# Designing a nanobody against SlyA

The target is the transcriptional regulator SlyA from Planctomycetia, and the binder is a 121-residue nanobody. Nothing here has been made or tested in a laboratory, so structures and binding effects alike are predictions.

Target: MSNNSISNHSASSNIGVELLKHNFQSDAGYWVHVCAHRFELHMNALLADEGISYRQMQVLAWLAMEGDQSQADLSRCMGVEPPTVVSVIDRMERDGLIERKACPDDRRKRIISPTERALPVWERIIGCAKRINQRATKGLTKSEIATLRSLLERVHTNLEGD

Starting design: QVQLQESGGGLVQAGGSLRLSCAASRSLLLVDSMNWYRQPPGMQRELVATIDGDGETTYADSVKGRFTISRDRARNTVYLQMNSLKPEDTGVYYCNARLGFFGLGPIRNYWGQGTQVTVSS

In silico complex, binder last:
């Protein structure tokens, strides 16, 4: 299939114009993405001030939601490569935030659980999340906030695959 | 994994009271809400009461003023005080925990096994 020489000759200028044709700012989904990105940036900044990485927060959150898990489980839940999760877990173990335990059914498998030292860290993480939400909703009425939350929950439900 | 265990159901005369308990197997630091549902005989499960992470409560119209949901975070336990019980309150009562956190995609729902409440006229 001889397919590209003619179309590619003019494609870069025409593709650039075509990519800008739609007004994405009229879509609710555009604003969902922009807001999510801004939330993450602010959360990272606040966590850094507390000496906590975003990945460490995710580890603690997944352990809180799912209970004790393996490193493979955490890699899958977090959507990151295994070496990244190993590095995060190694650091958290050195800091005393988590511990590794042998799995009773498979001695080669290590199960990760939080320590009691994780509780004050977790309280600071929650404080960071509350501060960002207060900032993001500044100037909105209680009714506006309730409506926004309800609408976003409906959007989430429509997109839920499982 | 969270396990929820209901207790306190039983047989009671109309106008009586029961207190249901729901104990969680571990701390629920991330709990978005704790809920009580009920399933009347031959009917679908329906929401009865909710208590959220800030302690705000909501109730189904059919139980408002008669039922009270409360929470003891130290004991990882949620209660449903049911007063002025009616035969139509008969059903299996289920405890539910909804867990979610900032920056994580999924919301987790955990259900108890249920406890039978029977109100005789």
């Amino acid at each position: 299939m001889s397919n590209n020489s003619i179309s590619n000759h003019s494609a870069s200028s025409n593709i650039g114009v075509e990519l800008l044709k739609h007004n994405f700012q009229s879509d609710a989904g555009y604003w969902v993405h922009v807001c999510a990105h801004r939330f993450e940036l602010h959360m990272n900044a606040l966590l850094a001030d507390e000496g906590i990485s975003y990945r460490q927060m995710q580890v603690l959150a997944w352990l809180a939601m799912e209970g004790d898990q393996s490193q493979a489980d955490l890699s899958r839940c977090m959507g990151v490569e295994p070496p990244t999760v190993v590095s995060v877990i190694d650091r958290m173990e050195r800091d005393g935030l988590i511990e590794r335990k042998a799995c009773p059914d498979d001695r080669r498998k290590r199960i990760i659980s939080p320590t009691e030292r994780a509780l004050p860290v977790w309280e600071r993480i929650i404080g960071c999340a509350k501060r960002i939400n207060q900032r993001a909703t500044k100037g909105l009425t209680k009714s506006e906030i309730a409506t926004l939350r309800s609408l976003l929950e409906r959007v989430h439900t429509n997109l839920e695959g499982d | 994994q969270v396990q929820l265990q209901e207790s306190g159901g039983g047989l009671v005369q109309a106008g009586g009271s029961l207190r249901l308990s729901c104990a969680a197997s571990r701390s629920l630091l991330l709990v978005d809400s704790m809920n009580w549902y009920r399933q009347p005989p031959g009917m679908q499960r329906e929401l009865v009461a909710t208590i959220d992470g800030d302690g705000e409560t909501t109730y189904a119209d059919s139980v408002k003023g008669r039922f009270t949901i409360s929470r003891d975070r130290a004991r990882n336990t949620v209660y449903l005080q049911m007063n002025s019980l009616k035969p139509e309150d008969t059903g299996v009562y289920y405890c539910n925990a909804r867990l979610g956190f900032f920056g994580l995609g999924p919301i987790r729902n955990y259900w108890g096994q249920g406890t039978q409440v029977t109100v005789s006229s």

Numbering is sequential along each chain, with no antibody scheme.

The nanobody sits on a largely helical surface, mainly through its CDR3 loop. There, F101 touches target M57, A61, W122 and I125, and F102 meets target F39 and M43. Binder L99, L104 and P106 cover target Q58, A61, W62 and M65 between them, while R108 forms a salt bridge with target E66. In CDR1, R26 hydrogen-bonds to the backbone of target A64 and M65, and L30 rests against target A64 and W122.

Every substitution is made in the binder, on the current lead, which at first is the starting design.

## R26M

What happens when methionine replaces this CDR1 arginine?

Result: Predicted affinity is lower. Methionine's side chain cannot donate hydrogen bonds as arginine does to the backbone of target A64 and M65. That may be why this design cannot be placed reliably on the target.

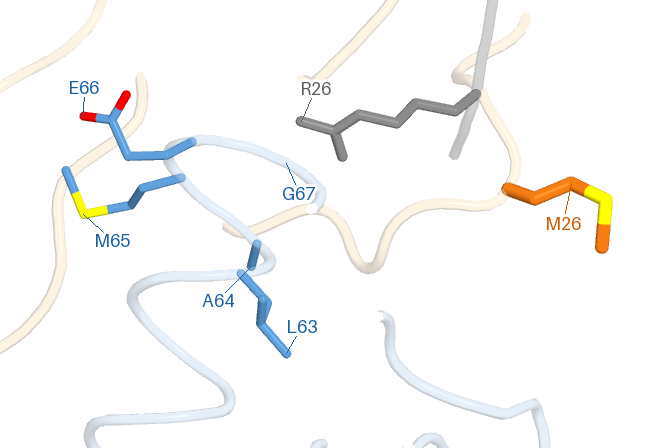
R26M near target A64, M65 and E66, with the old side chain gray, the new one orange and target residues blue. Throughout, dashed lines are the polar contacts of just the one model drawn; some don't hold up in repeat predictions, and the text doesn't count them.

## R26L + F102L

How do leucines fare at these CDR1 and CDR3 positions?

Result: The pair is predicted to be damaging. Leucine lacks both R26's hydrogen-bond donors and the ring that F102 lays against target F39 and M43. The binding mode becomes uncertain, and either substitution could be responsible.

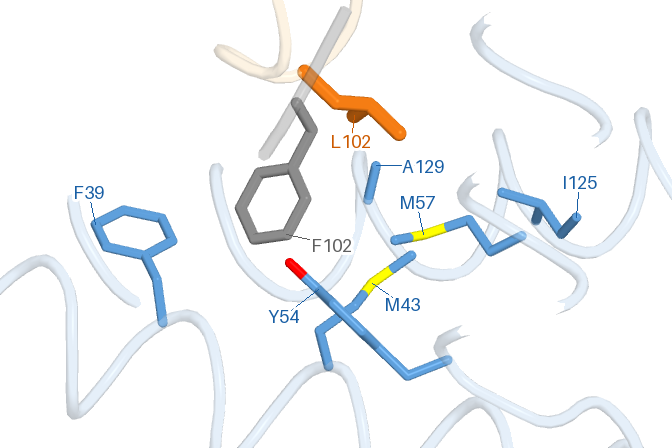
F102L beside target F39, M43 and Y54.

## F101Y

What does adding a hydroxyl to this CDR3 ring do?

Result: It lowers predicted affinity. F101 lies among nonpolar target residues M57, A61, W122 and I125, where a hydroxyl may lack room or a partner. No dependable model of the complex is available to confirm this.

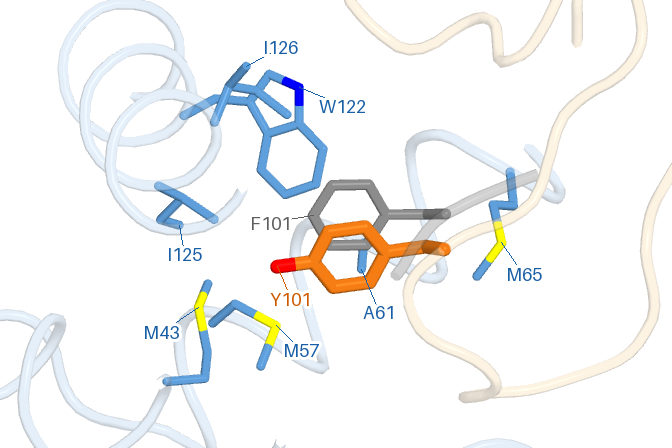
F101Y among target M57, A61, W122 and I125.

## F102I

How does a branched aliphatic side chain compare with the ring at 102?

Result: Predicted affinity is higher, and this design becomes the current lead. Isoleucine keeps the contact with target F39 but gives up M43. The ring is evidently dispensable, though the contacts do not explain the gain.

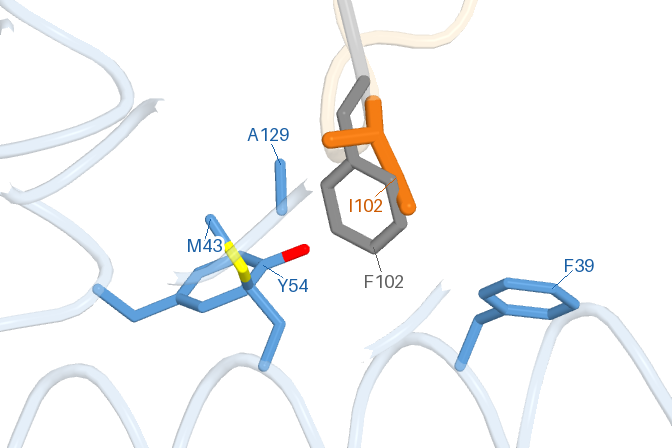
F102I near target F39 and M43.

## G100V + R108Y

What follows from putting valine and tyrosine into CDR3?

Result: Predicted affinity is much lower, and the binder's position is unresolved. G100 only grazes target M65, but valine restricts a backbone that glycine leaves flexible. Tyrosine cannot reproduce the salt bridge to target E66 made by R108, which also lies against target W62 and M65. Either could matter.

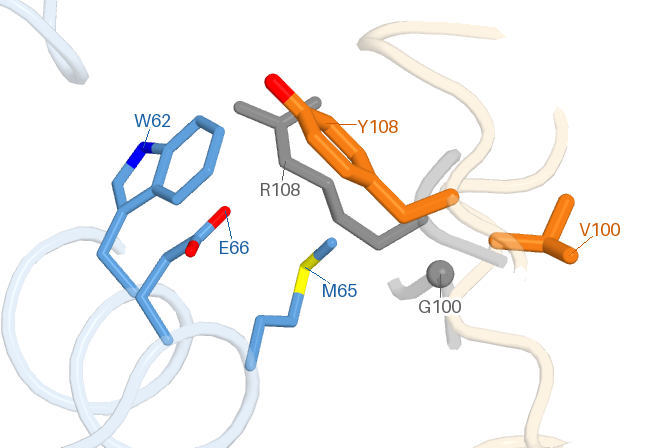
R108Y and G100V, laid onto the earlier design's pose, near target W62, M65 and E66.

## L30E + G100Y

What is the effect of an acid in CDR1 and another ring in CDR3?

Result: Together they are predicted to be very damaging. Glutamate brings charge to L30's nonpolar contact with target A64 and W122, while tyrosine may crowd the loop at G100. Without a trustworthy pose, both explanations remain inferences.

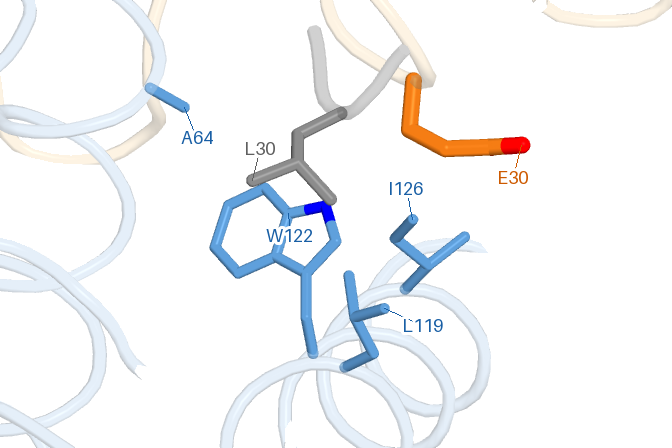
L30E, laid onto the earlier design's pose, near target A64 and W122.

## L30I + R108W + Y110K

How does the design respond to a leucine isomer, with the positive charge moved from 108 to 110?

Result: Predicted affinity falls sharply, and no clear binding mode emerges. In the current lead, target E66 has a salt bridge with R108 and a hydrogen bond with Y110, and both partners are replaced here. Isoleucine may also fit target A64 and W122 differently. The three effects cannot be separated.

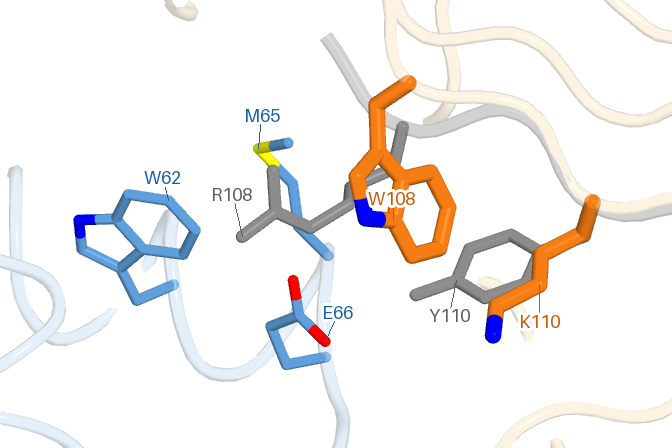
R108W and Y110K, laid onto the earlier design's pose, near target W62, M65 and E66.

## I102M

What does a longer, unbranched side chain do at 102?

Result: The substitution is predicted to be damaging. Methionine touches target M43 in place of F39. Binder G103 also loses its backbone hydrogen bond to target Q58, and R108 its contact with target W62, suggesting that position 102 influences how the whole loop sits.

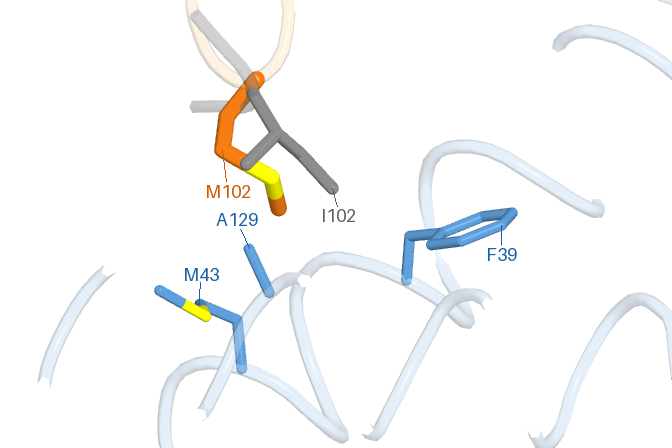
I102M near target F39, M43 and A129.

## M34L + G103F

What comes of leucine in CDR1 and phenylalanine in place of a CDR3 glycine?

Result: Predicted affinity is much higher, making this the current lead. F103 keeps the backbone hydrogen bond to target Q58 and adds a ring against target F39, M43, Y54 and M57, a hydrophobic patch that glycine has no side chain to cover. Binder L29 now reaches target A64 and L30 reaches target M65, although F101 loses target I125.

Neither residue at 34 touches the target consistently. F103 is the more obvious explanation, but an indirect contribution from L34 cannot be excluded.

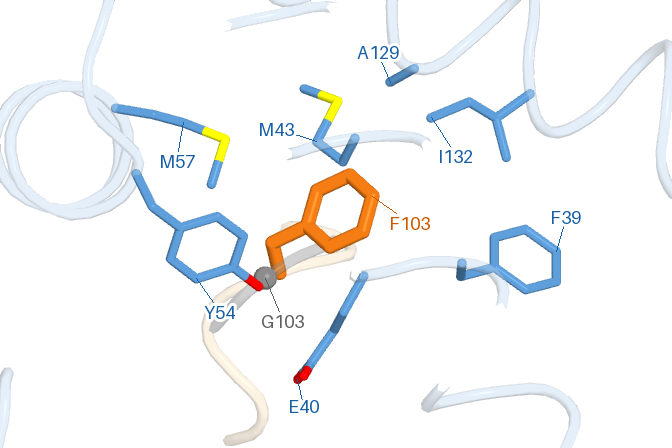
G103F among target F39, M43, Y54 and M57.

## L29F + F103P

How do a ring at 29 and a proline at 103 fare?

Result: They are predicted to be severely damaging, with the docking left in doubt. Proline cannot match F103's reach across the hydrophobic patch, and it lacks a backbone NH, which could affect the bond to target Q58. Phenylalanine may also be too bulky where L29 meets target A64.

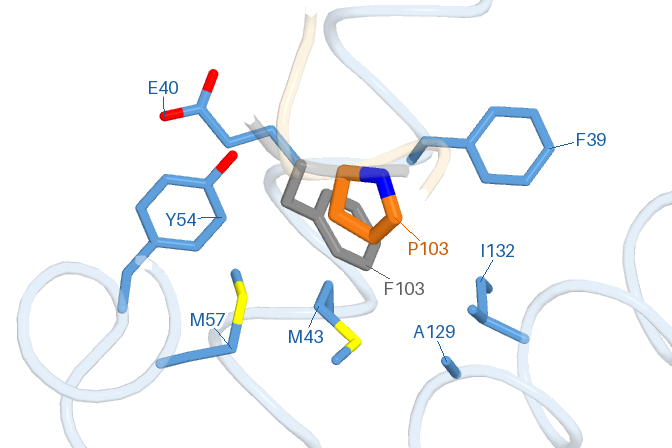
F103P near target F39, M43, Y54 and M57.

## I102L + F103W

What happens with leucine at 102 and a larger ring beside it?

Result: Predicted affinity is far lower. Tryptophan may overfill the space between target F39, M43, Y54 and M57, and leucine may alter I102's fit against target F39. The modelled complex is too uncertain to distinguish these possibilities.

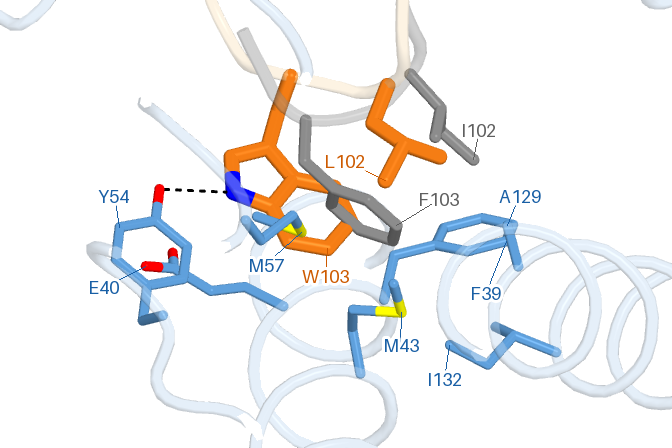
F103W and I102L near target F39, M43 and Y54.

## F103M + L104F

What if the ring shifts one position along, with methionine taking its place?

Result: This design has much lower predicted affinity and no well-defined placement. Flexible methionine may cover the hydrophobic patch less well than F103, while phenylalanine may crowd L104's site on target Q58, A61 and W62. Being hydrophobic is apparently not enough.

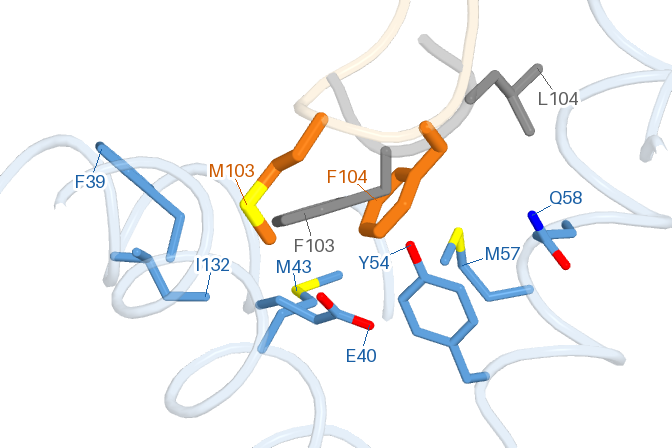
F103M and L104F near target Y54, M57 and Q58.

## L99G + L104Y

What does trading two CDR3 leucines for glycine and tyrosine do?

Result: The combination is predicted to be highly damaging, and its pose is unreliable. Glycine removes the side chain that L99 rests on target M65. Tyrosine adds bulk and a hydroxyl against target Q58, A61 and W62. Both designs with a ring at 104 fare badly, though each carries another substitution.

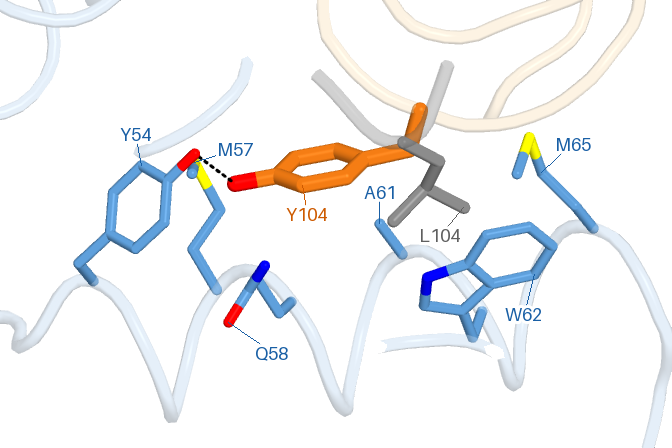
L104Y near target Q58, A61 and W62.

## D52T

What is the effect of exchanging a CDR2 aspartate for threonine?

Result: Predicted affinity is lower. Neither side chain makes a lasting contact with the target, so the interface offers no explanation.

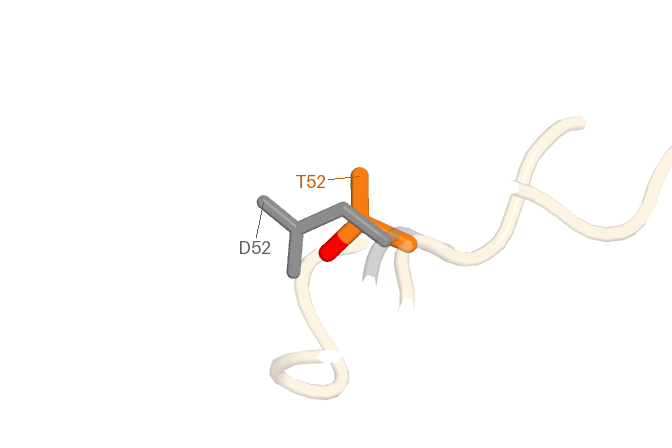
D52T, with no target residue close enough to be drawn.

## T58S + I102P + P106M

How does serine in CDR2 combine with moving a CDR3 proline from 106 to 102?

Result: The set is predicted to be advantageous and becomes the current lead. M106 takes over P106's contact with target W62. P102 gives up target F39, while its neighbor F103 gains target A129. Binder position 58 has no regular contact before or after. Proline may shape the loop to seat F103 better, but no substitution can be credited alone.

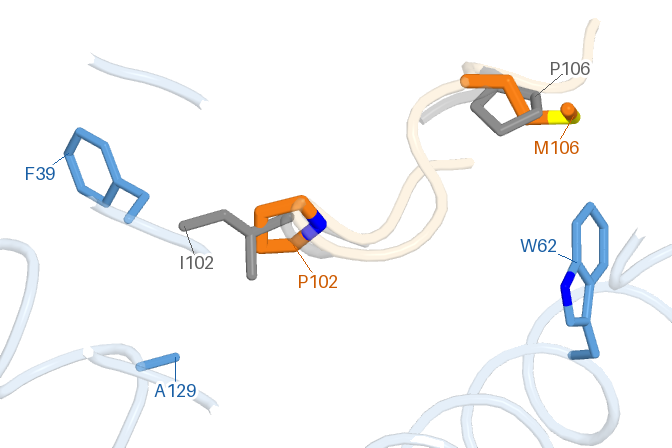
P106M and I102P near target W62, F39 and A129.

## The resulting design

The best design overall carries M34L + T58S + F102P + G103F + P106M. Its predicted affinity is much higher than the starting design's, and its interface is modelled with confidence. That interface also includes a salt bridge from binder R98 to target E160 and a contact between binder I107 and target H156.

Final design: QVQLQESGGGLVQAGGSLRLSCAASRSLLLVDSLNWYRQPPGMQRELVATIDGDGETSYADSVKGRFTISRDRARNTVYLQMNSLKPEDTGVYYCNARLGFPFLGMIRNYWGQGTQVTVSS

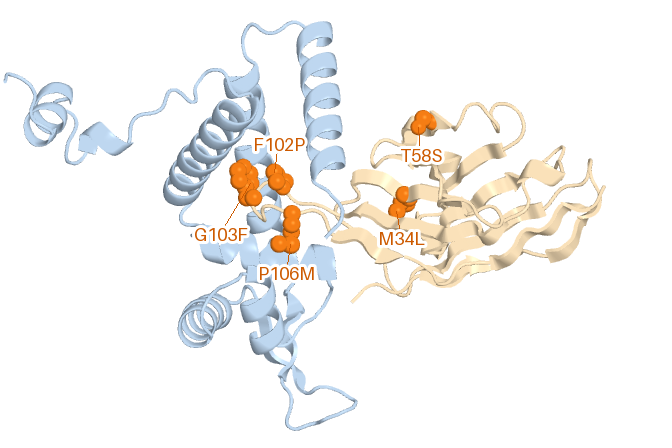
The whole final complex, with the target pale blue, the binder pale orange and side chains that differ from the start as orange spheres.

## What this target wants from a binder

The predictions favor a hydrophobic CDR3 with closely fitted shapes. Phenylalanine suits position 103, covering target F39, M43, Y54, M57 and A129 while its backbone bonds to target Q58. Another phenylalanine suits 101, against target M57, A61 and W122. Leucines at 29, 30, 99 and 104, with methionine at 106, cover the stretch from target Q58 to M65. Position 102 need not touch the target, and proline works there alongside S58 and M106.

Polar anchors complete the favored interface: R26 for the backbone of target A64 and M65, and R108 and Y110 for target E66.

The predictions argue most directly against R26M, F101Y, I102M and D52T. Evidence from combined substitutions also discourages replacing G100, F103 or R108, putting charge at 30, or putting a ring at 104.